# An antibody against a clostridial YbaB/EbfC protein

An arginine projects from one of this target's beta strands, offering a binder both a positive charge and a long stalk to pack against. The target is a YbaB/EbfC family DNA-binding protein from Clostridia, and the binder is an antibody Fv. Every structure and outcome here is computed, not measured.

Target sequence: MFISMGKLGQQLEELQVDAIKIKVRVVKADSAVELVLNGLQQVQEISFGRGAAALWNKGELAAVIKEAFNEGVLESRRLLRDEVTRKTGITLPHVPGLF

Starting antibody: VH: QVQLQQSGAELARPGASVKLSCKASGYTSTDQRVNWVKQRTGQGLEWIGEISDNFDKVYYNEKFKGKATLTADKSSSTAYMQLSSLTSEDSAVYFCTRGARKSSVYFANFDYWGQGTLVTVSA VL: QAVVTQESALTTSPGETVTLTCRSSTGAITTADDVNWVQEKPDHLFTGLIGGTSNRFPGVPARFSGSLIGDKAALTITGAQTEDEAIYFCALWDVSTAVFGGGTKLTVL

Computed backbone of the complex, before any changes:
Amino acid sequence: MFISMGKLGQQLEELQVDAIKIKVRVVKADSAVELVLNGLQQVQEISFGRGAAALWNKGELAAVIKEAFNEGVLESRRLLRDEVTRKTGITLPHVPGLF
Amino acid sequence: QVQLQQSGAELARPGASVKLSCKASGYTSTDQRVNWVKQRTGQGLEWIGEISDNFDKVYYNEKFKGKATLTADKSSSTAYMQLSSLTSEDSAVYFCTRGARKSSVYFANFDYWGQGTLVTVSA
Amino acid sequence: QAVVTQESALTTSPGETVTLTCRSSTGAITTADDVNWVQEKPDHLFTGLIGGTSNRFPGVPARFSGSLIGDKAALTITGAQTEDEAIYFCALWDVSTAVFGGGTKLTVL
Repeated sequence: MFISMGKLGQQLEELQVDAIKIKVRVVKADSAVELVLNGLQQVQEISFGRGAAALWNKGELAAVIKEAFNEGVLESRRLLRDEVTRKTGITLPHVPGLF
Repeated sequence: QVQLQQSGAELARPGASVKLSCKASGYTSTDQRVNWVKQRTGQGLEWIGEISDNFDKVYYNEKFKGKATLTADKSSSTAYMQLSSLTSEDSAVYFCTRGARKSSVYFANFDYWGQGTLVTVSA
Repeated sequence: QAVVTQESALTTSPGETVTLTCRSSTGAITTADDVNWVQEKPDHLFTGLIGGTSNRFPGVPARFSGSLIGDKAALTITGAQTEDEAIYFCALWDVSTAVFGGGTKLTVL
């Protein structure tokens, strides 16, 4: 089927709206660090549990947060790719940094 | 063999409080979560909340905030739920059920269930 | 809070394939959602069947499968057996909170 430029623009806007609805909860270090990201990798929530103070005192908290964010980005991309495939039948290529 | 053993039946008067327990055994995973679920006679299930077994995070159904308080004791592998200001609406069977962490982004929830604890609130 | 809707009752026969559905009041259930399926047998005997929409828990018979059909989550029993007579609940997660459906009573005659 041939898609017009106006229809392509509409489909891209719908994909962005769908991506915002995707939510990923990332749990690290026994809930000492939790993140929520959406399908566009925007951070929705950051929360700390009691164990975060121990991580801070050991100089490890920043590393755990970094790990949580990076893992959330990967999962967010995976969920977005899966939803696009389900809706369109098109398997998006894995492009590091983008998908 | 994963088991969730719940405390015995409770009979209480309106306005009182009860504290239910759920003792877990037979698992080796860290970062387990315990969910609490309410079932009134002849009705479906209501999710009450979730607590980690190390007491770090508690999430509640908004409907049960102020009614239910979730706590845990990691050393005894026991989760607790206190129901306060009891009314006849709180008469139900209450279940604990497990959520096991499989990755940073996935918990296998509701896989194992306790036997239930009957709470009866009578005037 | 979302309302999660299931068929109230379904009847099937041994050997038949039956599909139970789970619908959310807030919109389509998608691949990004986390749906659980739980079986209740008499005397409050609850058993988890499926998590993550399609992942069978260990020990659950292969005849149970979870999927998405259109805007709904579905539990399919391929080749139903008499011991499958039970009440089946779905639960839908909204990040850190969950809502159960009303349950489907499955009769196997």

Antibody residues carry H: or L: for the heavy or light chain, and target residues have no prefix. Numbering runs sequentially along each chain. Our arginine, Arg25, starts in a salt bridge with H:Glu50. Each mutant is compared with the parent sequence, the best design so far.

## Around the Asp30 loop and the Glu83 helix

H:N54G removes a CDR-H2 side chain that rests against Asp30 and hydrogen-bonds to its backbone. Adding this change should make predicted binding weaker. No reliable pose emerges, perhaps because nothing in this background replaces the lost contact.

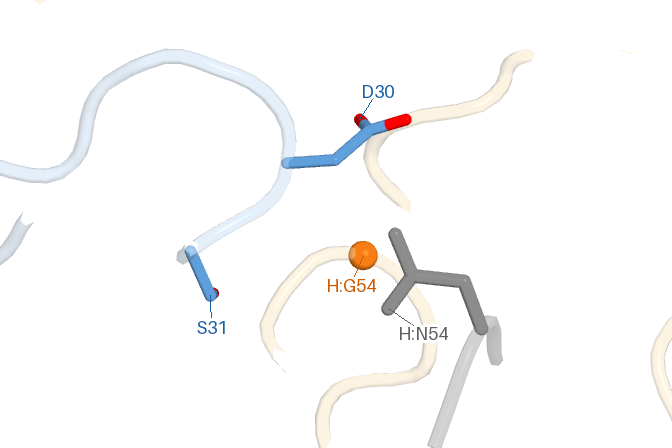
H:N54G laid onto the parent's pose near Asp30 and Ser31, with the old side chain gray, the new residue orange and the target blue. Here and below, any dashes link polar atoms that lie close in one sampled model; a bond that most other predictions lack is treated as absent in the text.

L:W93G strips a CDR-L3 tryptophan that has no consistent target contact. With it in place, predicted binding falls, and the pose is uncertain. Contacts don't explain this, though the ring may support the antibody's own loops.

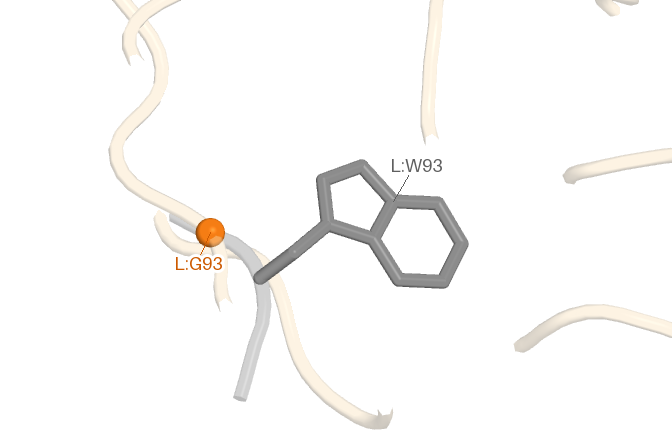
L:W93G, with no target residue close enough to draw.

L:T31D replaces a CDR-L1 threonine that hydrogen-bonds to Glu83 and leans on Arg86 in a target helix. This mutant is predicted to bind far worse and cannot be placed reliably. Aspartate probably disrupts those bonds while bringing negative charge close to Asp82 and Glu83.

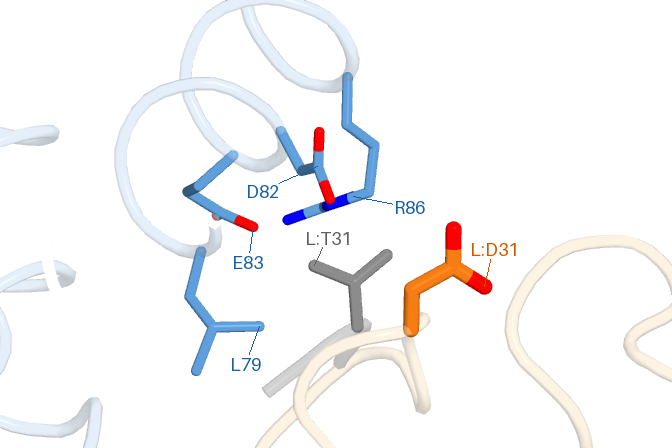
L:T31D beside Leu79, Asp82, Glu83 and Arg86.

H:T30H + L:A32M changes a CDR-H1 threonine with no steady partner and a CDR-L1 alanine tucked against Ile22 and Leu79. Here's what the pair does: it sharply lowers predicted affinity, leaving no dependable pose. Methionine may overfill the alanine's space, but either change could be responsible.

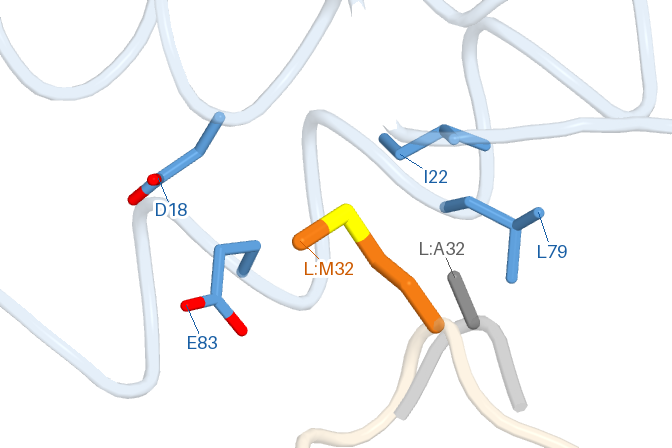
L:A32M with Asp18, Ile22, Leu79 and Glu83.

## The strand face around Arg25 and Glu34

L:S96Y enlarges a CDR-L3 serine lying against Arg25. The computed binding call is an improvement, and this mutant becomes the parent sequence. Tyrosine keeps the Arg25 contact and hydrogen-bonds to Glu45, so its longer reach is the likely benefit.

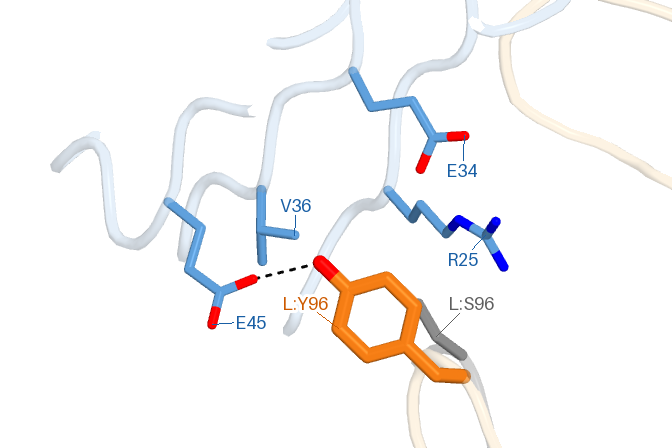
L:S96Y among Arg25, Glu34, Val36 and Glu45.

H:F55T + H:S104T alters a CDR-H2 phenylalanine that grazes Arg50 and a CDR-H3 serine that bonds to Glu71 and pairs backbones with Val27. In the prediction, the pair appears to compromise binding severely. The pose is unresolved. A branched threonine might disturb the backbone pairing, or the missing ring might matter.

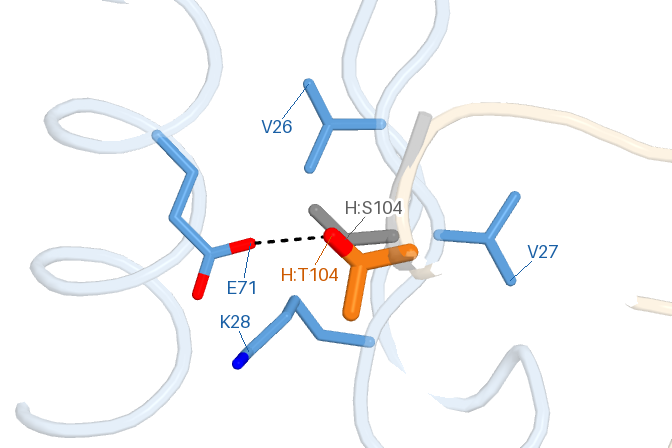
H:S104T near Val26, Val27, Lys28 and Glu71.

H:K57N shortens a CDR-H2 lysine that hydrogen-bonds to Ser47. Adding it should make predicted binding much weaker. The model finds no convincing placement. Asparagine probably lacks the reach, and it gives up a positive charge near Glu34.

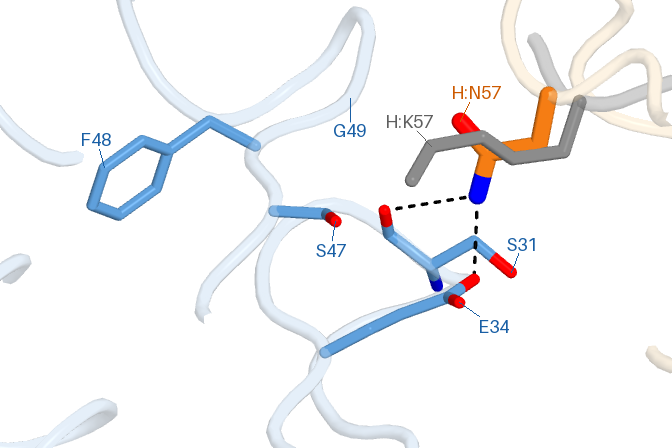
H:K57N with Ser31, Glu34, Ser47, Phe48 and Gly49.

H:Y59W + L:Y96L replaces two tyrosines that touch Arg25 and hydrogen-bond to Glu34 and Glu45, respectively. With both changes in place, expected binding falls steeply, and no trustworthy pose remains. Losing hydroxyls that suit glutamate is a plausible cause, though neither change is tested alone.

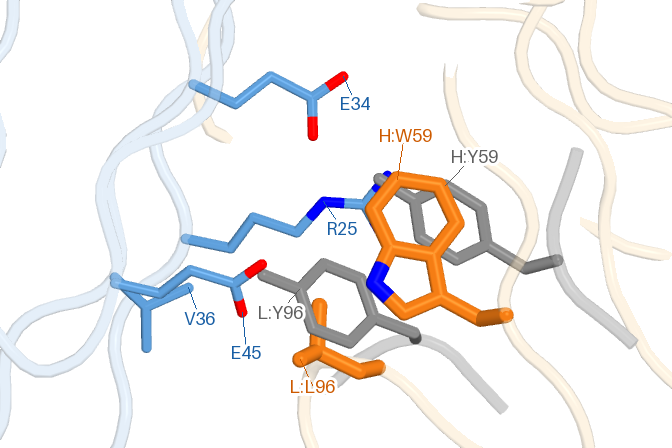
H:Y59W + L:Y96L around Arg25, Glu34, Val36 and Glu45.

## The Val26 patch and the Arg50 loop

H:V105I adds a carbon to a CDR-H3 valine resting on Val26 and Glu75. The modelled antibody plausibly binds about the same, so the parent sequence stays. Isoleucine keeps only the Glu75 contact, and CDR-L1 loses some contact with Glu83 and Arg86. Extra bulk alone seems to offer little.

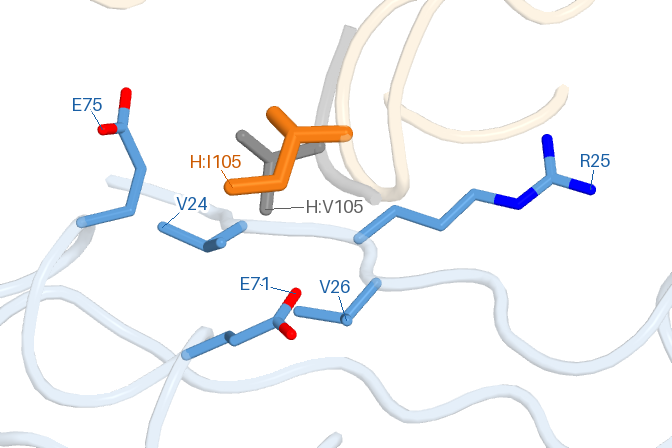
H:V105I beside Val24, Arg25, Val26, Glu71 and Glu75.

H:N54G + H:V105I combines two earlier changes, at the asparagine bonded to Asp30's backbone and the valine on Val26 and Glu75. Here's what the combination does: it raises predicted affinity, and both changes carry forward.

The pose shifts. H:Gly54 makes a backbone-to-backbone hydrogen bond with Arg50, H:Asp53 gains a salt bridge to that arginine, and H:Ile105 touches Val26 and Glu75. An unfavorable approach between H:Asp31 and Asp30 also disappears. Glycine's flexibility may permit this arrangement, but neither change helped alone. The earlier glycine mutant also lacked L:Tyr96, so the benefit seems to depend on context.

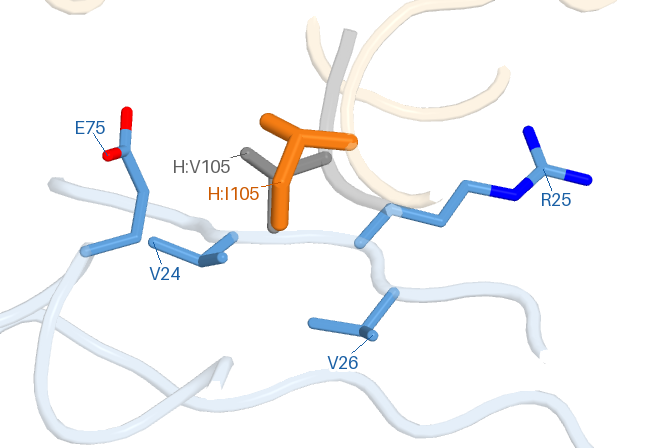
H:V105I in the double mutant, with Val24, Arg25, Val26 and Glu75.

## The strand edge around Lys23

L:D34H replaces a CDR-L1 aspartate with no regular target contact. The computed call is better binding, making this the new parent sequence. Histidine hydrogen-bonds to Lys23's backbone, H:Tyr106 pairs backbones with Arg25, and H:Ile105 reaches Val24, although L:Tyr96 leaves Arg25 and Val36. The likely gain is a better match to the strand's exposed backbone groups.

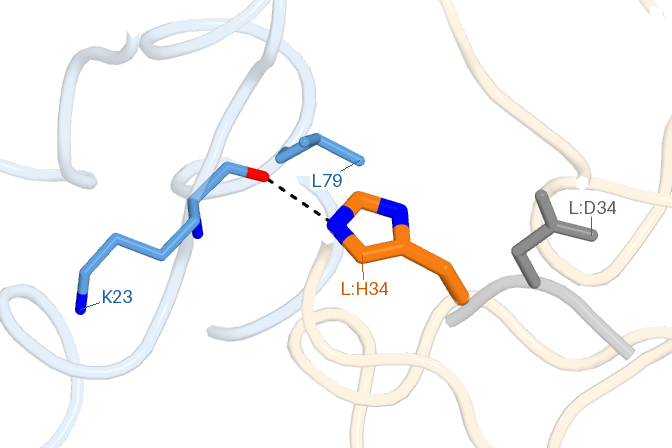
L:D34H near Lys23 and Leu79.

H:I105V trims the isoleucine now touching Val24, Val26 and Glu75. The reversal appears neutral for predicted binding, and isoleucine stays. Valine touches only Glu75, suggesting that the extra hydrophobic contacts contribute little.

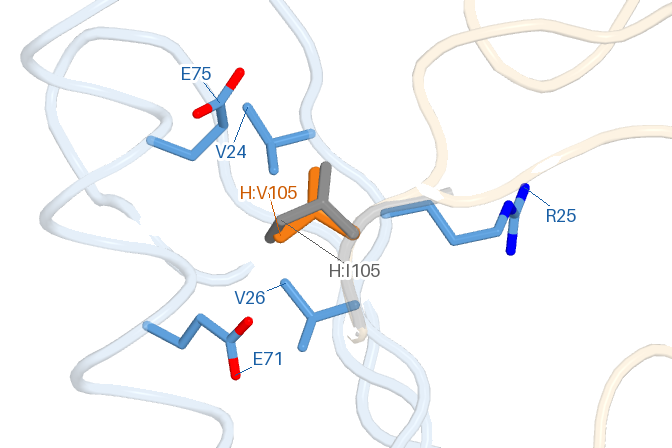
H:I105V with Val24, Arg25, Val26, Glu71 and Glu75.

L:A32N puts an amide where alanine now nestles against Lys21 and Ile22. Adding it is expected to weaken binding. Asparagine sits against Leu79 instead, and neighboring L:Thr30 and L:Thr31 lose contacts with the helix. A larger, polar group probably nudges the loop out of place.

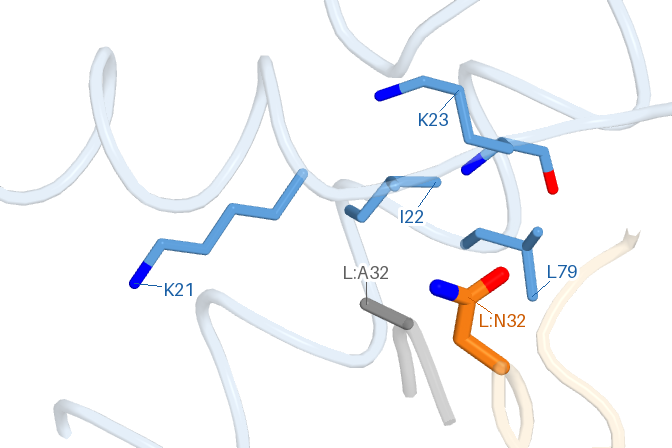
L:A32N among Lys21, Ile22, Lys23 and Leu79.

## CDR-H3 and its neighbors

H:N109P changes a CDR-H3 residue that makes no lasting contact with the target. With it in place, predicted binding rises, and it joins the parent sequence. Proline makes no steady contact either, but H:Ser103 and the backbone of H:Ser104 gain hydrogen bonds to Glu71, while some contacts elsewhere lapse. Proline's restricted backbone may favor a loop shape that fits the target.

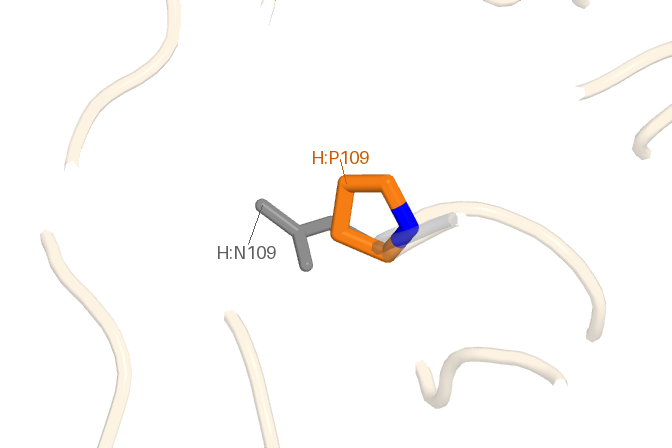
H:N109P, with no target residue within drawing range.

H:R101S + L:H34Y replaces two side chains that hydrogen-bond to target backbone, arginine at Val27 and histidine at Lys23. The modelled antibody plausibly binds worse. Tyrosine keeps the Lys23 bond and adds packing, while serine loses touch with the target and H:Ser103 lets go of Glu71. That points toward the missing arginine, without isolating it.

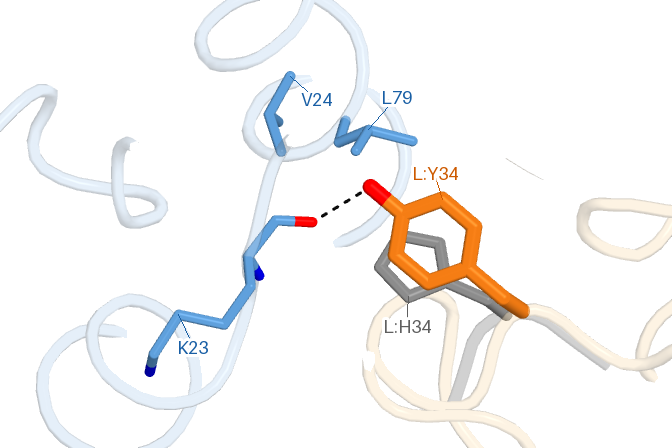
L:H34Y beside Lys23, Val24 and Leu79.

H:D31Y + H:Y106W changes a CDR-H1 aspartate that brushes Val27 and Ser31, and a CDR-H3 tyrosine that lies on Arg25 and pairs with its backbone. Here's what the pair does: it leaves predicted affinity about unchanged, so it is not kept. H:Tyr31 finds no stable partner, while H:Trp106 retains the Arg25 contacts and reaches Val27. Losing the bond from H:Arg101 to Val27 may offset that packing.

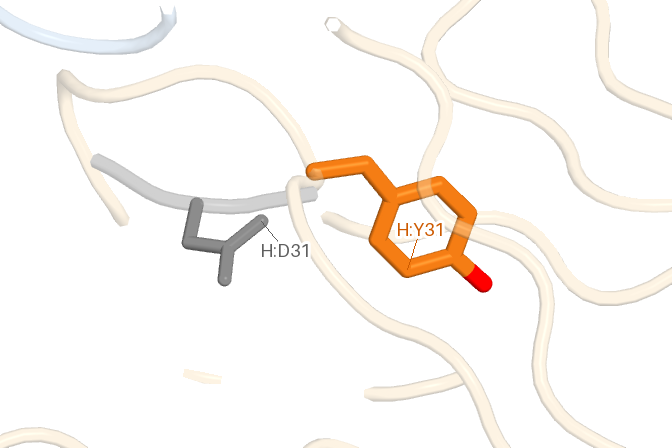
H:D31Y, with the old binder laid onto the new pose and no target residue near enough to draw.

H:I105V again shortens the side chain against Val24, Val26 and Glu75, now with H:Pro109 in the loop. The computed binding call is essentially unchanged, and the parent sequence stands. Valine again keeps only Glu75, so either branched side chain seems adequate.

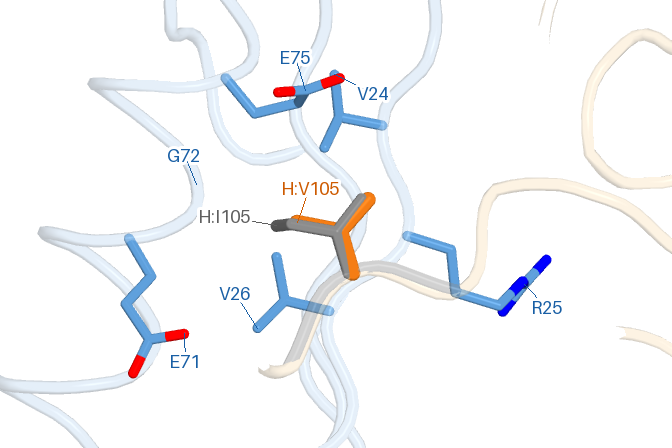
H:I105V near Val24, Arg25, Val26, Glu71, Gly72 and Glu75.

## The whole interface

The best design carries H:N54G + H:V105I + H:N109P + L:D34H + L:S96Y. It is predicted to bind far better than the starting antibody, with a confidently modelled interface.

Final antibody: VH: QVQLQQSGAELARPGASVKLSCKASGYTSTDQRVNWVKQRTGQGLEWIGEISDGFDKVYYNEKFKGKATLTADKSSSTAYMQLSSLTSEDSAVYFCTRGARKSSIYFAPFDYWGQGTLVTVSA VL: QAVVTQESALTTSPGETVTLTCRSSTGAITTADHVNWVQEKPDHLFTGLIGGTSNRFPGVPARFSGSLIGDKAALTITGAQTEDEAIYFCALWDVYTAVFGGGTKLTVL

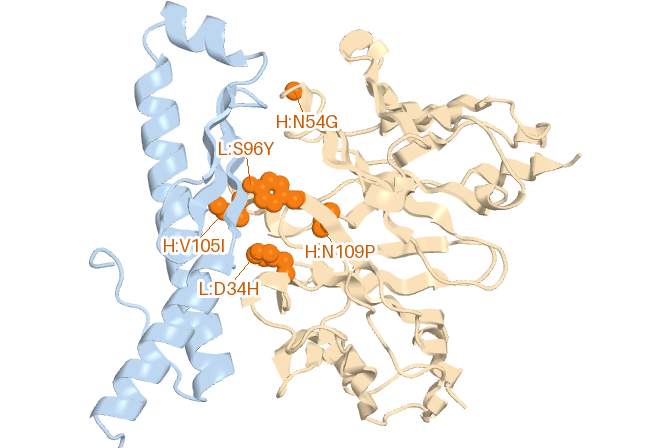
The final complex, with the target pale blue, the binder pale orange and side chains that differ from the start as orange spheres.

The predictions favor a binder that follows the target's backbone from Lys23 to Val27, with side-chain hydrogen bonds from L:His34 and H:Arg101 and backbone pairing from H:Ser104 and H:Tyr106. Small hydroxyl groups at H:103 and H:104 meet Glu71, apparently helped by proline at H:109. Either valine or isoleucine serves at H:105.

On the strand face, they favor long hydrogen-bond donors and positive charges: L:Tyr96 for Glu45, H:Arg33 for Glu34, and H:Lys57 for both. In the final pose, glycine at H:54 and aspartate at H:53 hold Arg50, while the aromatic H:Phe55 packs broadly around Val33 and Phe48. Toward the helix, they favor neutral threonine at L:31 and small alanine at L:32.

The predictions argue against an acid at L:31, asparagine at H:57 or L:32, and glycine in place of L:Trp93. Glycine at H:54 calls for care, since it is favored only alongside other changes.